Interviewer: The target is a DUF2087 domain-containing protein from Actinomycetes, possibly just one domain of it. Its site is mostly helical, with adjoining loops.

The target sequence is: MTRNSDFKGVVRARMAETGETYTAALAAVEARDHAAYGAARAEQDRLVARLFTDGRLAQIPAKRKTRAAALLEVLSRFEPGRDYAEPEVNEVLVGVHEDFAYLRRELVNYRYLSRAEGVYRVVATAPERSRIEVQEIPAWEGHWLPGFVAGH

The starting 90-residue minibinder is: GEEEEKLEVKYNIYEEEGGIYADIKLKTKKKDIEIYISPDKKVSEELLDKLIELANLIDDNLGDDPKPFLLKKSVIKEIIKKAKEVEKLL

Folding the sequences together gives this model.
């Protein structure tokens, strides 16, 4: 699995805290990341089962954290590393809900998709979340999203 | 039990590069409140604290499903009070 620079920083921070070798710290971080991602996936799957019927979102949630969880499920229908033109994004989203333009805007506003000059992509790394943003986001996003973009 | 009333809520809060966008619309039996914060305006720590308190109060009382919200009158009064505190700081 390809790792980003943030992962290497986490391993080095663990080495500094524990005195472990790089190899031991790497193995421990990988095991922890897999377990945390698995737990986040289980929580996400539970919410999806309540909110989606036959792959469609019946209503867009009003509760912020529930809305973010629904958006993460929608994001999972995109391929990390692929460029999407807007009509291609719309084609994915119309399968989810009739108000696909709203979903498209929210995916960008929550920084799950990036948009530049009409090209959309799944973000390369999980965004940093400020104090107000953490109130909008499930606590487990920080484990789920990095796993998703890394190919888990 | 305590009487319940309908609360209609539509709200979005985002952070974009150094600023906060907020658009919070509350419709209650007694009054409608709209809170709007432009992302080009600085937000004091006090305003940010009150905005977070309001958002959490709303979230704590909404269900997961996007259904019409029937809330106890006391809860709606508290939400209105917090919303007015945010308004005073705008």
């Amino acid at each position: 699995m390809t790792r980003n620079s943030d992962f290497k920083g986490v391993v080095r921070a663990r080495m500094a805290e524990t005195g472990e070798t790089y190899t031991a710290a790497l193995a421990a971080v990988e095991a922890r990341d897999h377990a945390a991602y698995g737990a986040a996936r289980a929580e996400q799957d539970r919410l999806v089962a309540r909110l989606f019927t036959d792959g469609r979102l019946a209503q867009i949630p009003a509760k912020r954290k529930t809305r973010a969880a629904a958006l993460l499920e929608v994001l999972s229908r995109f391929e990390p590393g692929r460029d999407y033109a807007e009509p291609e994004v719309n084609e994915v989203l119309v399968g989810v809900h009739e108000d696909f333009a709203y979903l498209r805007r929210e995916l960008v506003n929550y920084r799950y998709l990036s948009r530049a000059e009409g090209v959309y992509r799944v973000v390369a790394t999980a965004p940093e979340r400020s104090r107000i943003e953490v109130q909008e986001i499930p606590a487990w996003e920080g484990h789920w999203l990095p796993g998703f973009v890394a190919g888990h | 039990g305590e009487e319940e009333e309908k609360l209609e809520v539509k709200y979005n809060i985002y952070e974009e590069e150094g600023g906060i966008y907020a658009d919070i619309k509350l419709k209650t039996k007694k009054k409608d409140i709209e809170i709007y914060i432009s992302p080009d305006k600085k937000v004091s720590e006090e305003l940010l604290d009150k905005l977070i308190e309001l958002a959490n109060l709303i979230d704590d009382n909404l269900g997961d499903d996007p259904k019409p919200f029937l809330l106890k009158k006391s809860v709606i009064k508290e939400i209105i009070k917090k919303a007015k505190e945010v308004e005073k700081l705008l």

How do they meet?

Designer: All structures and outcomes here are model predictions, so experiments might show something different. The binder's second strand runs past target R64, R67, E106 and I132. Its first helix meets target R64, R131, I132 and Q135, and a loop reaches target R50, A62 and K63.

Interviewer: Which way does I13K/D49Y/L62E move binding?

Designer: Sharply downward in the prediction, with no reliable pose. Originally, binder I13 touches target I132, binder D49 pairs with target R131, and binder L62 rests on target A62 and K63. Charging hydrophobic contacts and removing a salt bridge could each hurt.

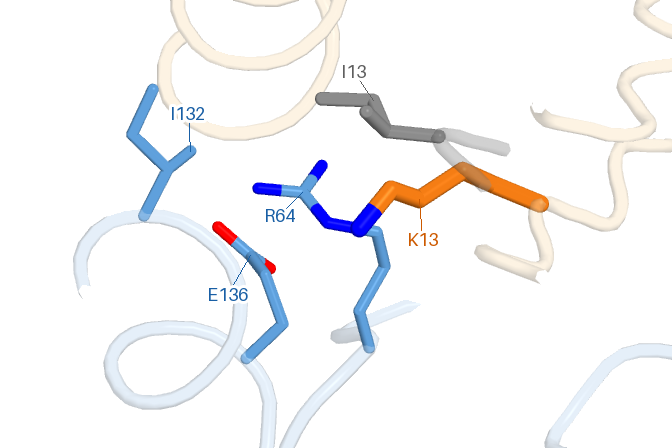
I13K beside target R64, I132 and E136, with the old side chain gray, the new orange and target residues blue. Each close-up shows one of several predicted models, with close polar atoms joined by dashes; the text goes by what most predictions agree on, which may be fewer bonds.

Interviewer: Does Y11Q make a better binder?

Designer: Yes, a far better one as modelled, and it becomes the working design. Glutamine keeps this strand position's contact with target R64 and backbone hydrogen bond to R67, and adds a bond to the target's A62 backbone. Binder N12 and A55 gain bonds to target Y102 and R64 respectively, suggesting a closer fit.

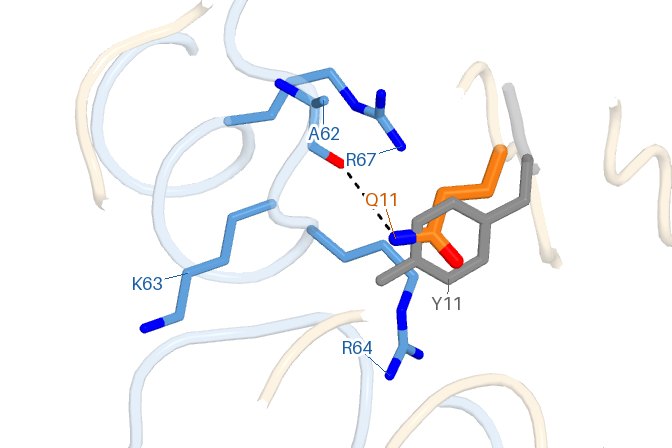
Y11Q with target A62, K63, R64 and R67.

Interviewer: Would L71D hold the target more firmly?

Designer: No, less firmly, by prediction. Neither residue at this fifth-strand position keeps contact with the target. Binder Q11 and F69 lose contact with target A62, and binder D64 trades a bond to target T66 for one to R50, so the effect seems indirect.

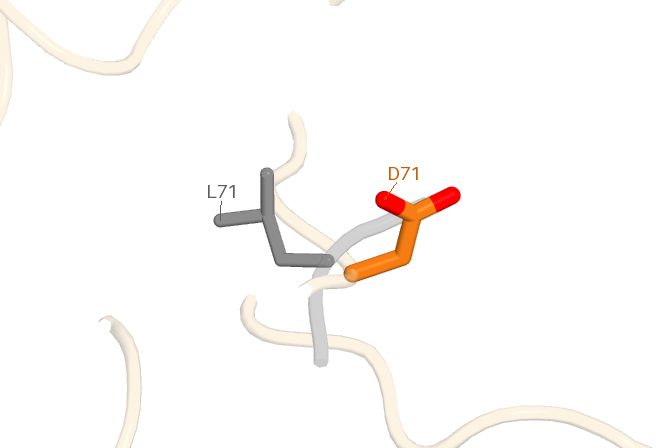
L71D, with no target residue near enough to draw.

Interviewer: Is D59Q worth keeping?

Designer: No, predicted binding declines. Binder D59, on the first helix, forms a salt bridge with target R64 and bonds to its backbone. Glutamine bonds instead to the backbones of target K65 and Q135, which apparently cannot make up for the charge pair.

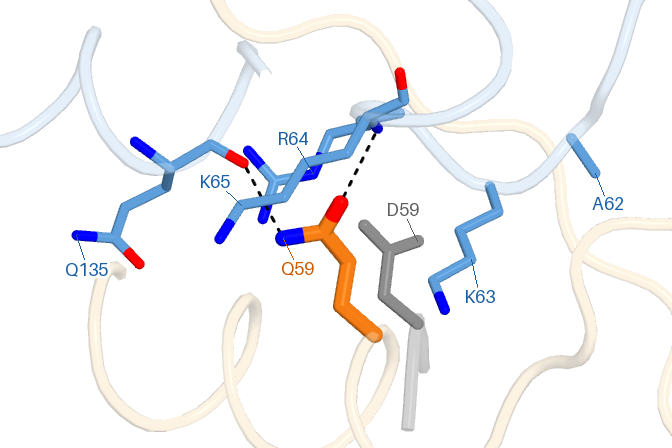
D59Q with target A62, K63, R64, K65 and Q135.

Interviewer: Where does N56Y/D59E/F69Q take binding?

Designer: Far downward, with no dependable placement predicted. In the working design, binder N56 bonds to target R64 and Q135, binder D59 grips R64, and binder F69 touches target A62. Glutamate preserves the charge, but its effect cannot be separated from the other swaps.

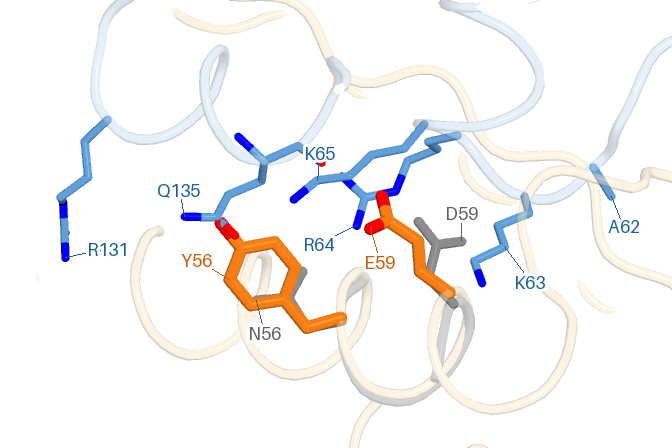
D59E and N56Y, overlaid on the earlier pose, with target A62, K63, R64, K65, R131 and Q135.

Interviewer: Does E15Q/P66G/K67V beat the working design?

Designer: Yes, it is predicted to bind better, and all three swaps carry forward. Binder Q15 keeps the strand's hydrogen bond to target S130 while removing a negative charge beside target E133. Binder P66 had rested on target Q59, which G66 and V67 only graze. Less repulsion is plausible, but no swap is isolated.

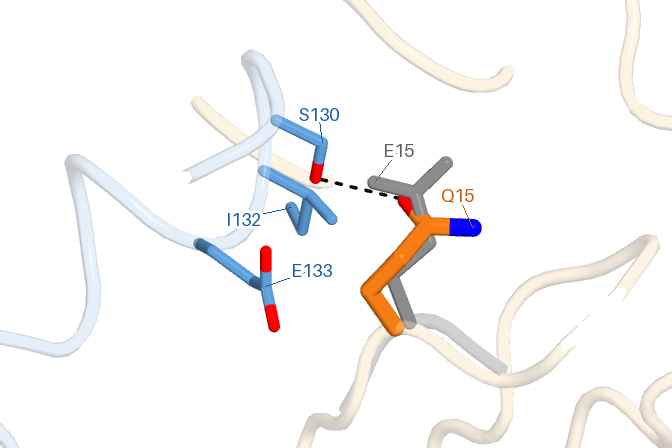
E15Q with target S130, I132 and E133.

Interviewer: Would N12Y tighten the hold?

Designer: No, the modelled hold is much weaker. Binder N12, on the second strand, hydrogen-bonds to target Y102 and E106. Tyrosine lies against both and against target R67, but loses the E106 bond. A compact polar group seems to suit this spot.

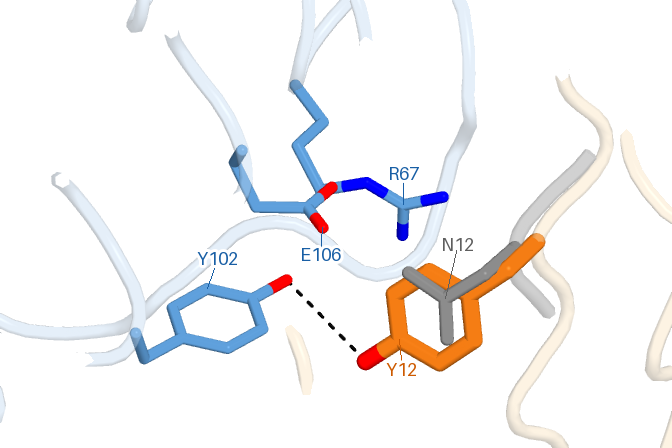
N12Y with target R67, Y102 and E106.

Interviewer: Is Q11N/G63E/D64Q worth adopting?

Designer: No, computed binding falls. Binder D64's salt bridges from the loop to target R50 and K63 give way to a hydrogen bond with R50. Binder N11 keeps glutamine's contacts, and position 63 still only brushes target K63. The lost charge pairing is a suspect, though unproven.

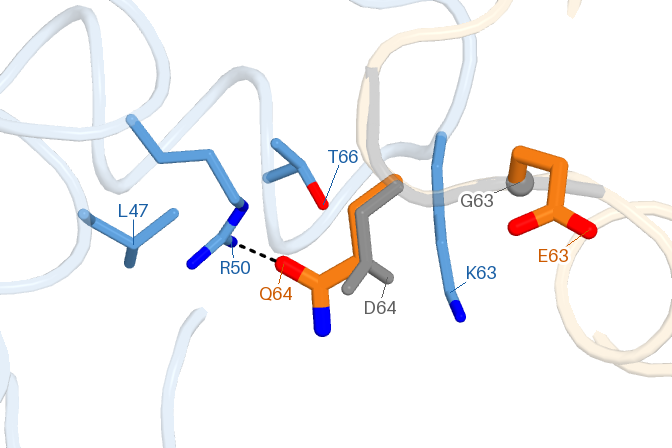
D64Q and G63E with target L47, R50, K63 and T66.

Interviewer: In what direction does I13Y move binding?

Designer: Steeply downward, as predicted. Tyrosine retains isoleucine's contacts with target I132 and E136 and reaches R64, but binder I52 loses touch with target I132. The ring may crowd that hydrophobic cluster.

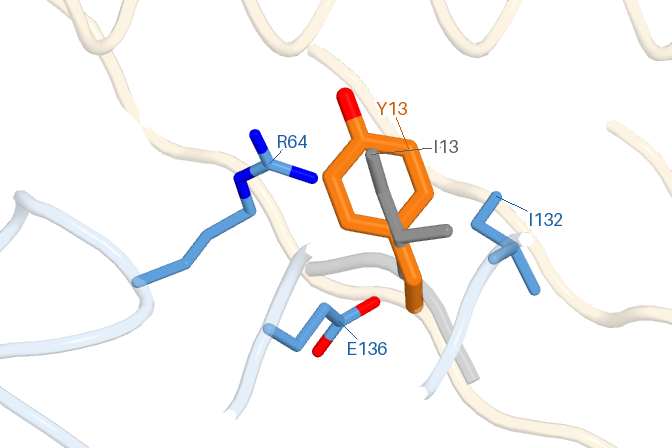
I13Y with target R64, I132 and E136.

Interviewer: Is the N12R/Y14Q/L62F design a better binder?

Designer: No, it is expected to be far poorer, and its position on the target is uncertain. The swaps disturb binder N12's hydrogen bonds, binder Y14's fit against target E106, N109 and Y110, and binder L62's seat on target A62 and K63. The blame cannot be divided.

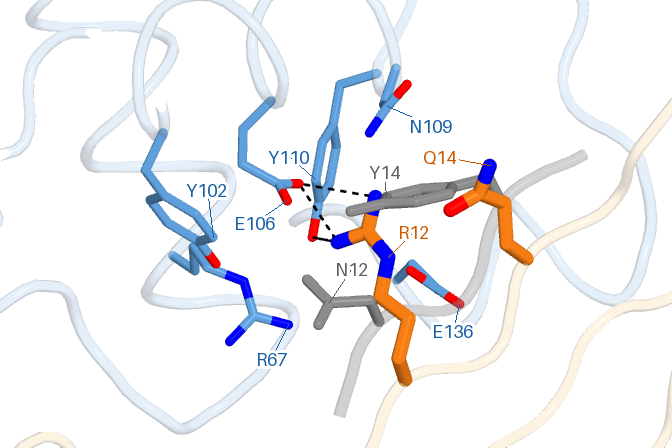
N12R and Y14Q with target R67, Y102, E106, N109, Y110 and E136.

Interviewer: Would E45R/L48K/D49H grip more firmly?

Designer: No, far less firmly in the prediction, and no trustworthy pose emerges. On the first helix, binder E45 and D49 form salt bridges with target R131, while binder L48 lies against target R131 and I132. Removing the acids and adding positive charges probably repels that arginine.

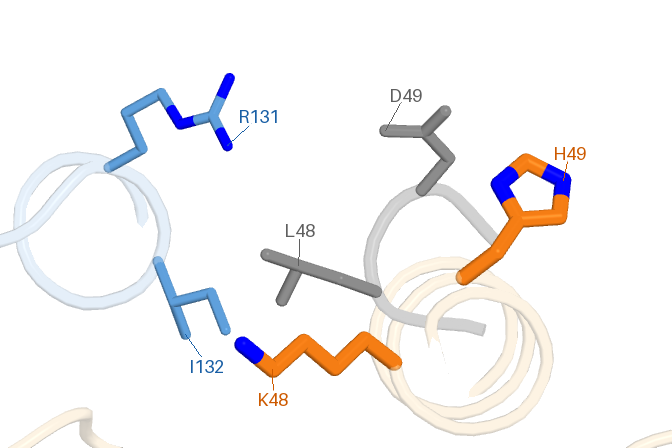
L48K and D49H with target R131 and I132.

Interviewer: Is Q11Y worth keeping?

Designer: No, modelled binding declines. The restored tyrosine keeps the contacts with target R64 and R67, but binder N56 loses its bond to R64, and binder D59 its packing there. The ring's bulk may unsettle these neighbours.

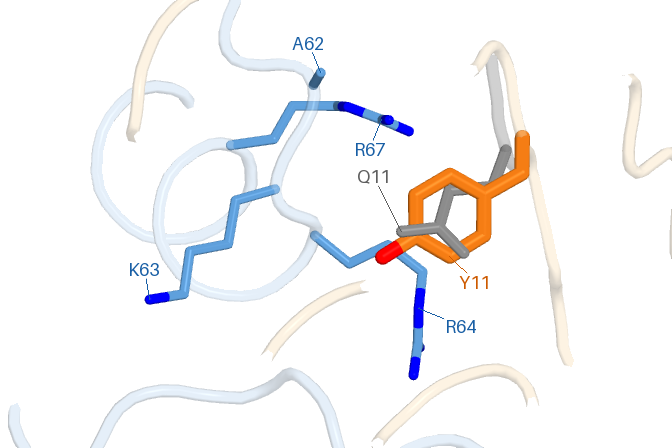
Q11Y with target A62, K63, R64 and R67.

Interviewer: Which way does D23R shift binding?

Designer: Upward, by prediction, and it joins the working design. Neither aspartate nor arginine at this third-strand position touches the target consistently, so the contacts do not explain the gain.

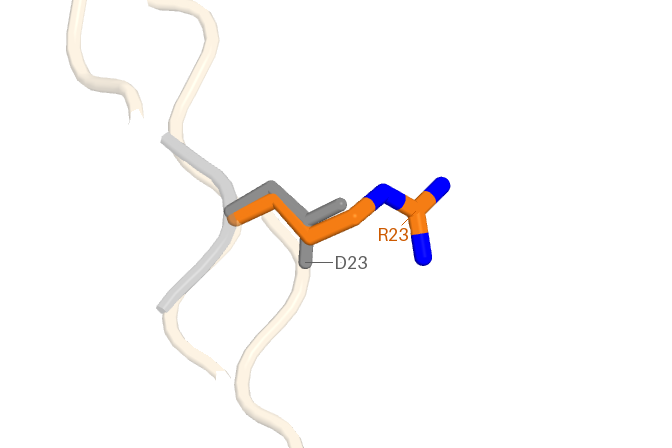
D23R, with no target residue close enough to show.

Interviewer: Does D59N give a better binder?

Designer: No, a far poorer one as computed. Asparagine still touches target K63 but loses the salt bridge, backbone bond and packing with target R64. Binder N56 also loses its bond there. Since the size hardly changes, charge looks important.

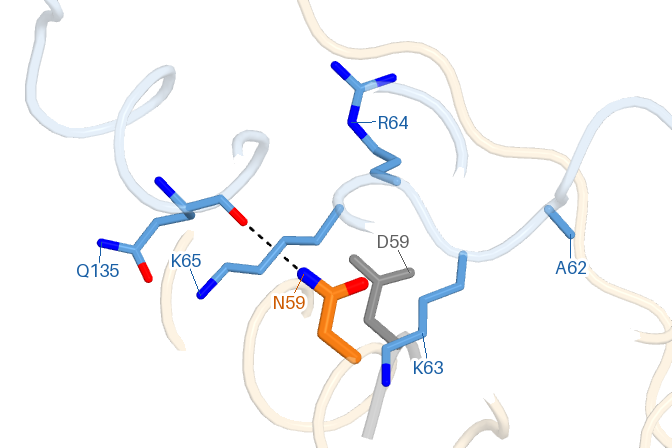
D59N with target A62, K63, R64, K65 and Q135.

Interviewer: Would D59K hold on more firmly?

Designer: No, the predicted hold is far weaker, without a credible bound arrangement. Lysine replaces the acid paired with target R64, and probably repels both that arginine and target K63.

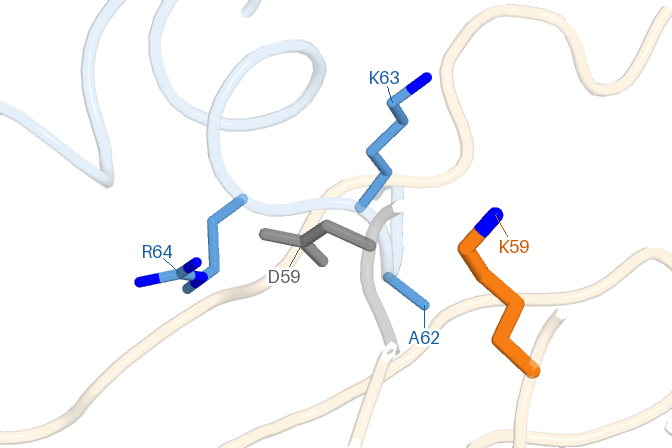
D59K, overlaid on the earlier pose, with target A62, K63 and R64.

Interviewer: Which design is best overall?

Designer: The one carrying Y11Q/E15Q/D23R/P66G/K67V, predicted to bind far better than the start, with a confidently modelled interface.

Its sequence is: GEEEEKLEVKQNIYQEEGGIYARIKLKTKKKDIEIYISPDKKVSEELLDKLIELANLIDDNLGDDGVPFLLKKSVIKEIIKKAKEVEKLL

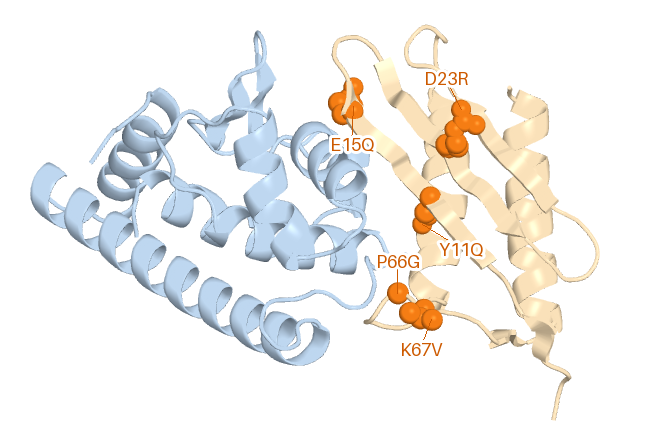
The final complex, target pale blue and binder pale orange, with side chains changed from the start as orange spheres.

Interviewer: What does this target want from a binder?

Designer: The predictions favor acids facing its positive residues, most clearly binder D59 at target R64. Combined swaps suggest the same for binder E45 and D49 at target R131, and binder D64 at target R50 and K63. They favor aliphatic packing, with binder I13, L48 and I52 around target I132, and binder L62 against target A62 and K63.

Along the binder's second strand, the favored pattern is glutamine at 11 and asparagine at 12, with less direct support for tyrosine at 14 and neutral glutamine at 15. The predictions argue against tyrosine at binder positions 11 to 13, an amide or lysine at 59, aspartate at 71, and positive charges facing target R131.